# Mutating a nanobody against a HigA2-like protein

The target is a HigA2-like helix-turn-helix domain-containing protein from Xanthomonadaceae.

Target sequence: MKTQNIYALFSSDPAEFNKQALKGKLGITLIQLIRANGWNQSAASEHLKVAQPRVSDLMRGKLDRFSIDALMELMFRAGYMFDYEFGFPDGEHAPPRLEMKLKKAML

Starting nanobody, numbered sequentially along the chain: EVKLVESGGGLVQPGGSLRLSCAASGRIFYIPAVGWYRQTPGKQRDLVAGIDSGGSTNYGDSVKGRFTISRDNTKNTVYLQMNSLKPEDTAVYYCAAVLFTVDLVGVNAYWGQGTQVTVSS

This is the structural model for those sequences.
């Protein structure tokens, strides 16, 4: 049988496995934001208010050293926020929808 | 250009031990999950053992207590220590990983070419 979630192939705990997958996606997103701002690691260190070795860990994919909370905090320090919309489609039994967009934070 | 290369297979007597290795190479950013499957002729691949980046493990019922998966993140290598081997463990063992590449396009699954383990008197 084909698996709809390839992460489930390796874990008896789908929640923990999905958490690790989300860390990967957030790590990639943060790196892309750093690149979009034109920051080298020194500049990223200054803007994100973390030491350069911490930035190096991120850029090297050492995501076991980061929580999801820490990655989101770094996105916020880079000047971004999440805008998300949640709702139910018409029909009581239709699955809910969640759409998240990353936007510049308003000051 | 991501490659998974298995090693450590071979012929062993019942009750013996083997240690399989899977080395991942290429432009790898992050590996949320990696593990081992095995396949006998005419059957589907079965999960043997998996490990996520947080160290959480999962084992097939027939190998619990006998096999141990571990990973060395500094070498992008995963190991399968196989103890108390039985003839029914005879199979081709495949390394498989879910990973992100440095080009950041997304997540993909990768498989090695397999290594033969034979348990016979």
């Amino acid at each position: 049988m084909k698996t709809q979630n390839i992460y489930a192939l390796f874990s008896s705990d789908p929640a923990e496995f999905n958490k690790q997958a989300l860390k990967g996606k957030l790590g990639i997103t943060l790196i892309q934001l750093i690149r979009a701002n034109g920051w080298n690691q020194s500049a990223a260190s200054e803007h994100l208010k973390v030491a350069q070795p911490r930035v190096s860990d991120l850029m090297r994919g050492k995501l076991d050293r980061f929580s999801i909370d820490a990655l989101m905090e770094l996105m916020f320090r880079a000047g971004y926020m999440f805008d998300y919309e949640f709702g139910f489609p018409d029909g009581e039994h239709a699955p809910p929808r969640l759409e998240m967009k990353l936007k510049k934070a308003m000051l | 250009e991501v490659k998974l290369v298995e090693s450590g297979g071979g012929l062993v007597q019942p009750g013996g031990s083997l240690r399989l290795s899977c080395a991942a190479s290429g432009r790898i950013f992050y590996i949320p999950a990696v593990g081992w499957y095995r396949q006998t002729p005419g059957k589907q691949r079965d999960l043997v053992a998996g490990i996520d980046s947080g160290g959480s493990t999962n084992y097939g019922d027939s190998v619990k207590g006998r096999f141990t998966i571990s990973r060395d993140n500094t070498k992008n290598t995963v190991y399968l220590q196989m103890n108390s081997l039985k003839p029914e463990d005879t199979a081709v063992y495949y390394c498989a990983a879910v990973l992100f590449t440095v080009d950041l396009v997304g997540v993909n699954a990768y498989w090695g070419q397999g290594t033969q383990v034979t348990v016979s008197s």

Every structure and binding outcome here is a computational prediction, not a measurement.

## Round 1: P32Y+N58H+V102Q

The binder's P32 (CDR1) and V102 (CDR3) graze target Q20 and R35, respectively, while its N58 (CDR2) rests on target S11. Is P32Y+N58H+V102Q worth making for tighter binding?

No, it is predicted to bind worse, so the starting design remains the running best. The variant has no reliable pose, and no single mutation can be blamed.

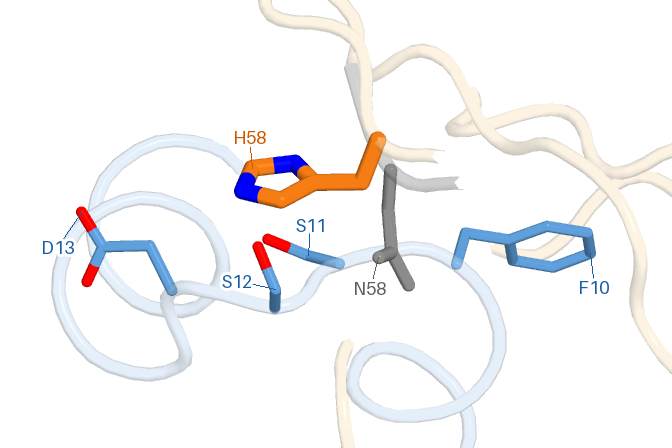
N58H overlaid on the earlier pose, with the old side chain gray, the new one orange and target F10, S11, S12 and D13 blue. These views use one predicted model apiece and draw its polar contacts as dashes; the description keeps to bonds found in a majority of the models.

## Round 2: F29Q+S53E+N58L

F29 in CDR1 lies against target G27, I28, I31, G61 and L63. In CDR2, S53 hydrogen-bonds to target Q20 and N58 meets target S11. Does F29Q+S53E+N58L affect binding?

It seems to: predicted binding weakens. The pose is uncertain, and losing a ring from a hydrophobic patch is only one possible cause.

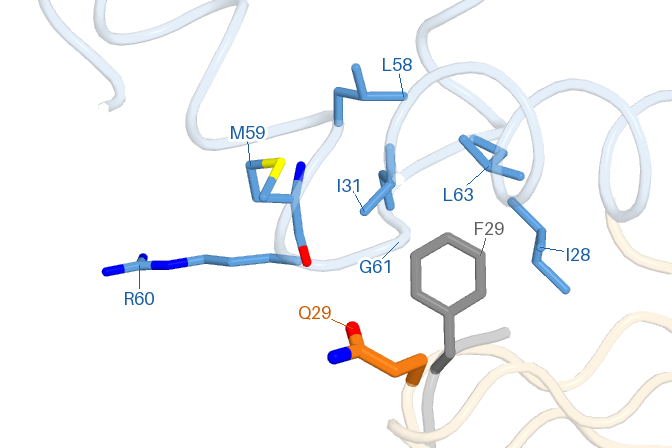
F29Q overlaid on the earlier pose, with target I28, I31, G61 and L63.

## Round 3: T57N

T57 in CDR2 makes no lasting target contact. True or false: T57N binds less tightly than the running best?

False; modelled binding is roughly equal, and T57 stays. Binder V98 gains contact with target F17, but the asparagine itself remains unengaged, which probably explains the tie.

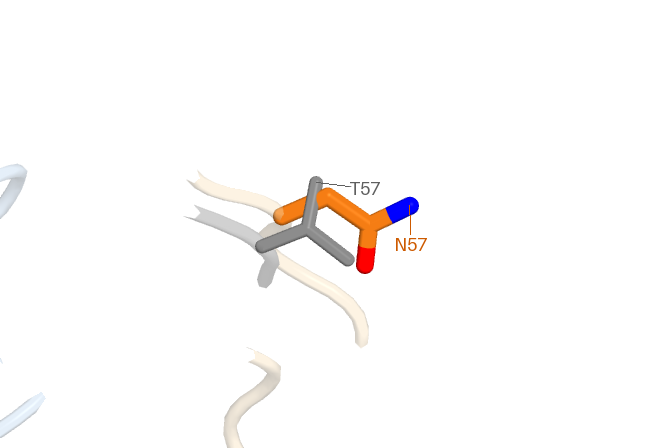
T57N, with no target residue close enough to draw.

## Round 4: N58S

N58S shortens the binder side chain that rests on target S11. Should we expect it to keep, gain or lose binding?

It is expected to lose binding. No dependable pose shows why, though serine may lack asparagine's reach. Replacing N58 could therefore also have hurt in rounds 1 and 2.

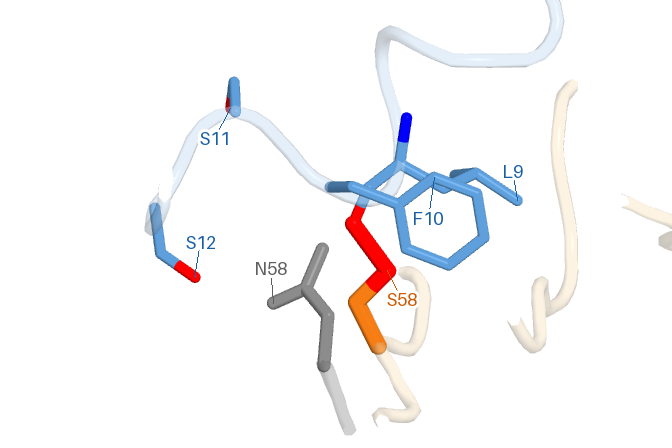
N58S beside target L9, F10, S11 and S12.

## Round 5: A33W

A33 in CDR1 touches the rings of target F10 and F17. What does the far bulkier A33W do to target engagement?

The prediction is no change, so alanine stays. Tryptophan meets the same rings, while binder N58 gains a hydrogen bond to target S12 and binder V98 reaches target F17. The bulk apparently fits without helping.

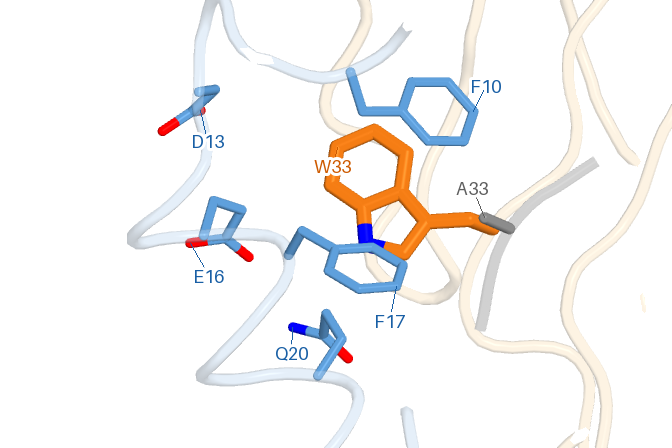
A33W among target F10, D13, E16, F17 and Q20.

## Round 6: V98F

V98 in CDR3 nestles against target I6, Y7 and F10. Imagine changing the running best only by V98F: how would affinity compare?

Computed affinity is lower, and the binder's placement is unclear. Phenylalanine suits these hydrophobic neighbors chemically but may be too large for the space.

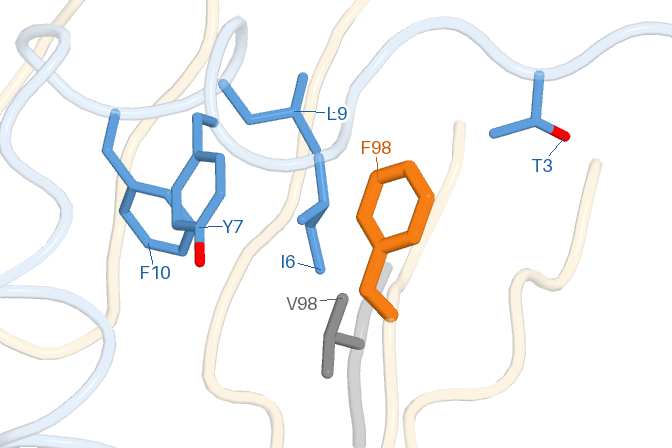
V98F near target T3, I6, Y7, L9 and F10.

## Round 7: Y30G

Y30 in CDR1 hydrogen-bonds to target Q20 and leans on target G24 and L63. Is Y30G worth synthesizing for a tighter grip?

No, predicted binding is worse, with no trustworthy pose. Glycine removes both ring and hydroxyl, presumably sacrificing their contacts and perhaps loosening the loop.

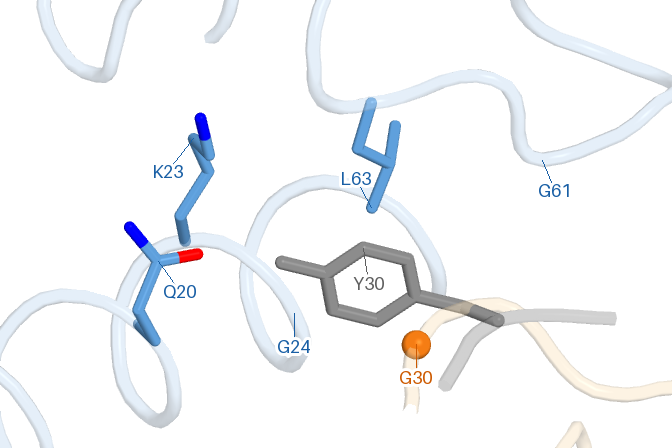
Y30G with target Q20, K23, G24, G61 and L63.

## Round 8: D52N

D52 in CDR2 sits near target E16, putting negative charges side by side. Does the neutral replacement D52N affect binding?

It doesn't appear to in the prediction, and it is not kept. Asparagine only brushes E16, suggesting that removing the repulsion is not enough.

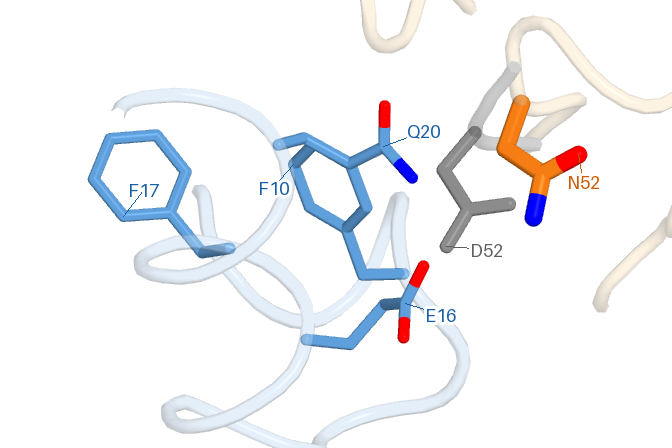
D52N beside target F10, E16, Q20 and F17.

## Round 9: A33F

A33F puts a ring where the binder's alanine meets target F10 and F17. True or false: this variant binds less tightly?

False; computed binding is about equal, so A33 remains. The pose is unresolved, but as with tryptophan, an aromatic side chain seems merely tolerated.

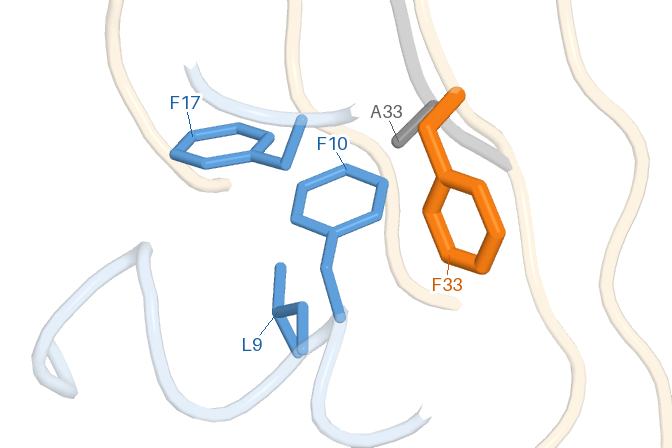
A33F next to target L9, F10 and F17.

## Round 10: F29R

Binder F29 covers the target patch around I28, I31 and L63. Is F29R likely to keep, gain or lose binding?

A loss is predicted. There is no convincing pose, but burying a charge on this largely nonpolar surface is plausibly costly. A need for hydrophobicity would also fit round 2, which included F29Q.

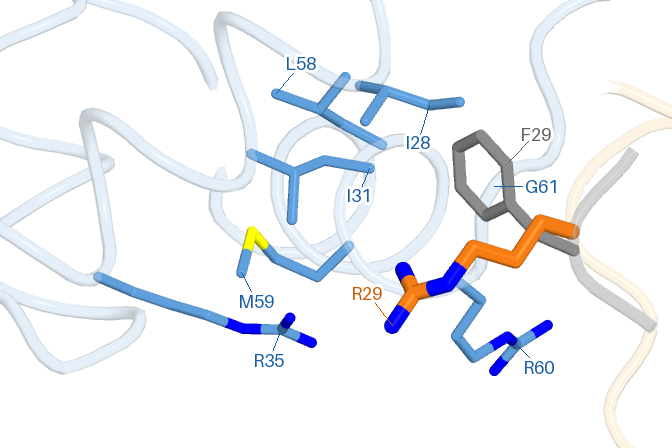
F29R with target I28, I31, R35 and L58 through G61.

## Round 11: V98G

V98G removes the binder side chain that touches target I6, Y7 and F10. What is the consequence for engagement?

Probably none, by the prediction, although the pose is uncertain. Valine stays. Set beside V98F, this suggests the position tolerates a gap better than crowding.

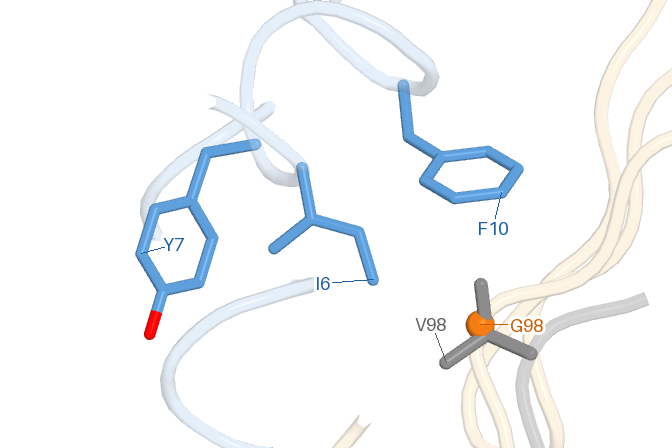
V98G facing target I6, Y7 and F10.

## Round 12: L104S

L104 in CDR3 lies against target I28 and Q32. Picture the running best with only L104S changed: how does its affinity compare?

Predicted affinity is higher, making this the new running best. Serine only skims those residues, while binder V98 gains contact with target F17. That contact also appeared in neutral variants, so the contacts don't explain the gain. A small polar residue may simply suit the loop better.

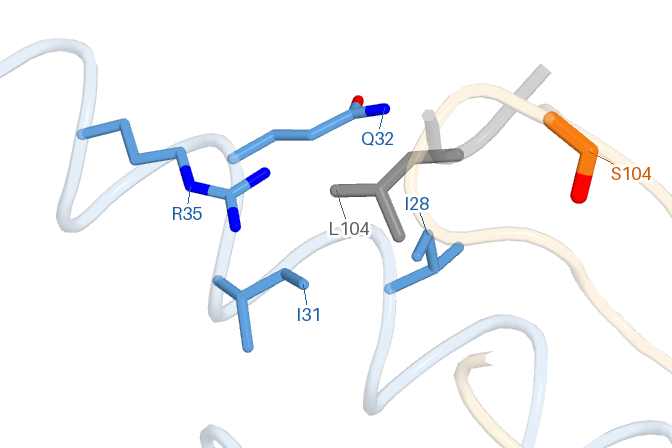
L104S near target I28, I31, Q32 and R35.

## Round 13: D52S

Binder D52 still faces the like charge of target E16. Is D52S worth making if the goal is tighter binding?

Yes, likely so: modelled binding improves, and D52S joins the running best. Serine hydrogen-bonds to E16 and touches target F10. Binder Y37 and N58 gain hydrogen bonds to the target backbone at N5 and A8, respectively, though some packing on target I6 and F10 is lost elsewhere. Since D52N made no difference in the earlier background, the benefit probably involves serine's size and hydroxyl as well as its neutrality.

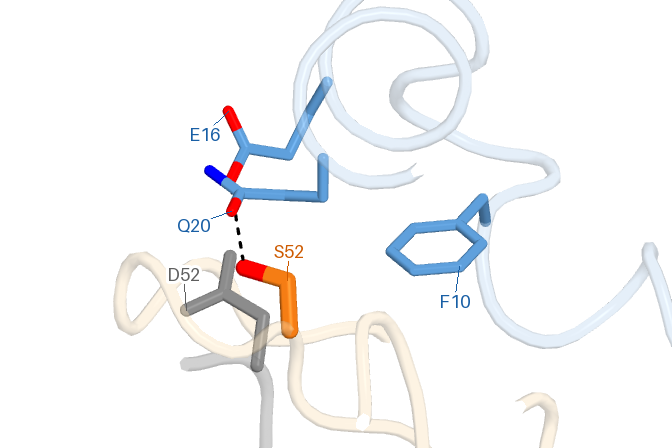
D52S with target F10, E16 and Q20.

## Round 14: S53A

In the running best, S53 of CDR2 now only grazes target Q20 and D64. Does S53A affect binding?

It seems to: predicted binding improves, and the mutation is carried forward. Alanine settles against Q20, binder S56 hydrogen-bonds to target D13, and binder P32 and A33 meet target F17, with A33 leaving target F10. Shedding an underused hydroxyl may let the loop sit closer.

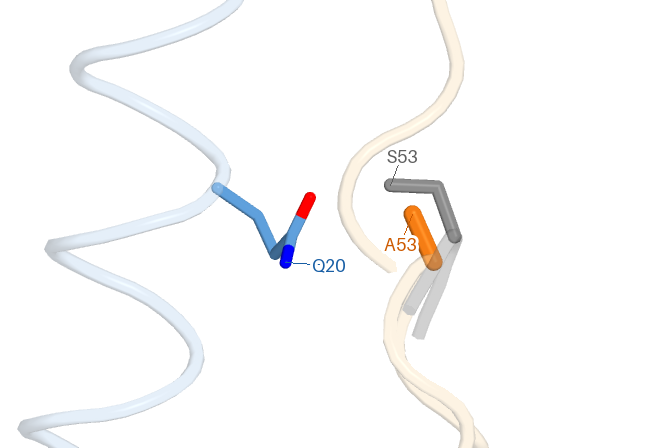
S53A beside target Q20.

## Round 15: V102I

V102 in CDR3 now has a backbone hydrogen bond with target R35. True or false: V102I binds less tightly than the running best?

False; predicted binding is similar, and valine stays. Isoleucine makes only glancing contact with target I28, Q32 and R35, so its extra carbon probably buries little surface.

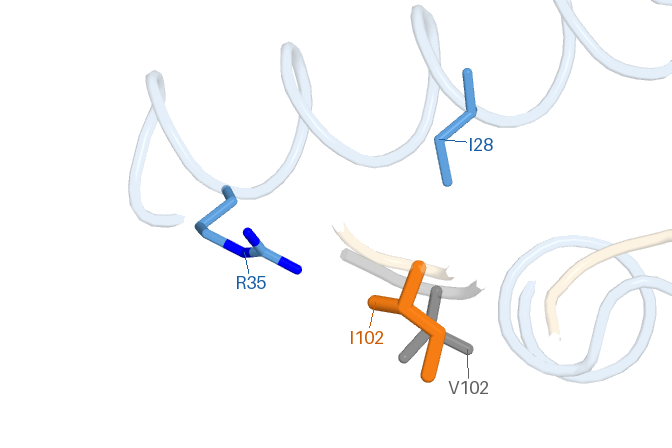
V102I near target I28 and R35.

## Round 16: P32I+S104D+G106D

P32 in CDR1 now contacts target F17, Q20 and A21. In CDR3, S104 brushes target I28, and G106 has no steady partner. Should P32I+S104D+G106D keep, gain or lose binding?

It is expected to gain binding and becomes the running best. I32 retains proline's partners and adds target F10, which binder A33 also regains. D104 still skims target I28, and D106 just reaches target K25. Binder A33 and V98 lose target F17, and binder S56 loses its bond to target D13.

Fuller hydrophobic packing or an acid near lysine could help, but these mutations arrive together, so none gets individual credit.

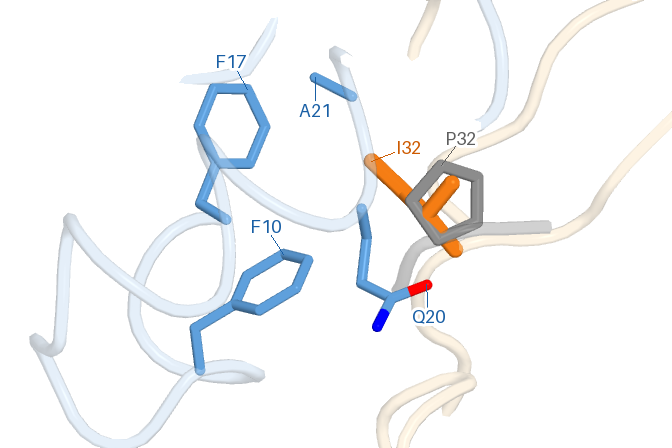
P32I among target F10, F17, Q20 and A21.

## Round 17: Y30W

Binder Y30 hydrogen-bonds to target Q20 and now rests on target K23 and L63. What would Y30W do to engagement?

Computed engagement is about unchanged, so tyrosine stays. Tryptophan lies against target Q20, K23, G24 and L63 and hydrogen-bonds to target D64 instead. Given the loss with glycine, a large ring with a hydrogen-bond donor seems useful, and either residue supplies one.

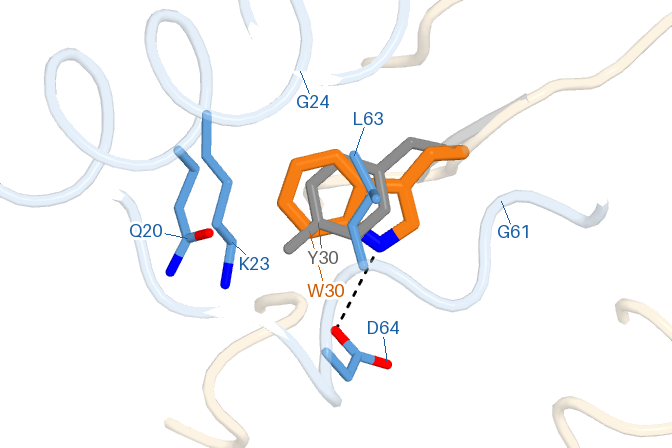
Y30W with target Q20, K23, G24, G61, L63 and D64.

## What this target wants from a binder

The overall best is the round 16 design, carrying P32I+D52S+S53A+L104D+G106D relative to the start. It is predicted to bind far better than the starting nanobody, with moderate confidence in its modelled interface.

Final sequence: EVKLVESGGGLVQPGGSLRLSCAASGRIFYIIAVGWYRQTPGKQRDLVAGISAGGSTNYGDSVKGRFTISRDNTKNTVYLQMNSLKPEDTAVYYCAAVLFTVDDVDVNAYWGQGTQVTVSS

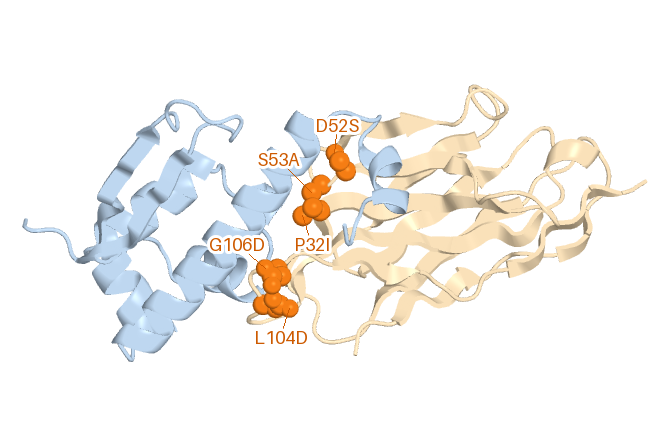
The final complex, with the target pale blue, the binder pale orange and side chains that differ from the start as orange spheres.

In CDR1, the predictions favor hydrophobic F29 on target I28, I31 and L63, and a hydrogen-bonding aromatic at position 30. Binder I32 covers target F10 and F17, though its benefit is never isolated. In CDR2, they favor small residues, with serine at 52 bonding to target E16 and alanine at 53 against target Q20, along with asparagine retained at 58.

In the final model's CDR3, F100 lies along the target helix from A21 to I28, and D103 forms a salt bridge with target R35. The binder's Y37, A96, V98, A109 and W111 gather around target I6. Of these binder positions, only 98 is tested. At binder position 104, the better designs carry a small polar or acidic residue in place of leucine.

On the binder, the predictions argue against arginine at 29, glycine at 30, aspartate at 52, serine at 58 and phenylalanine at 98. Aromatic bulk at 33 and isoleucine at 102 bring no predicted gain.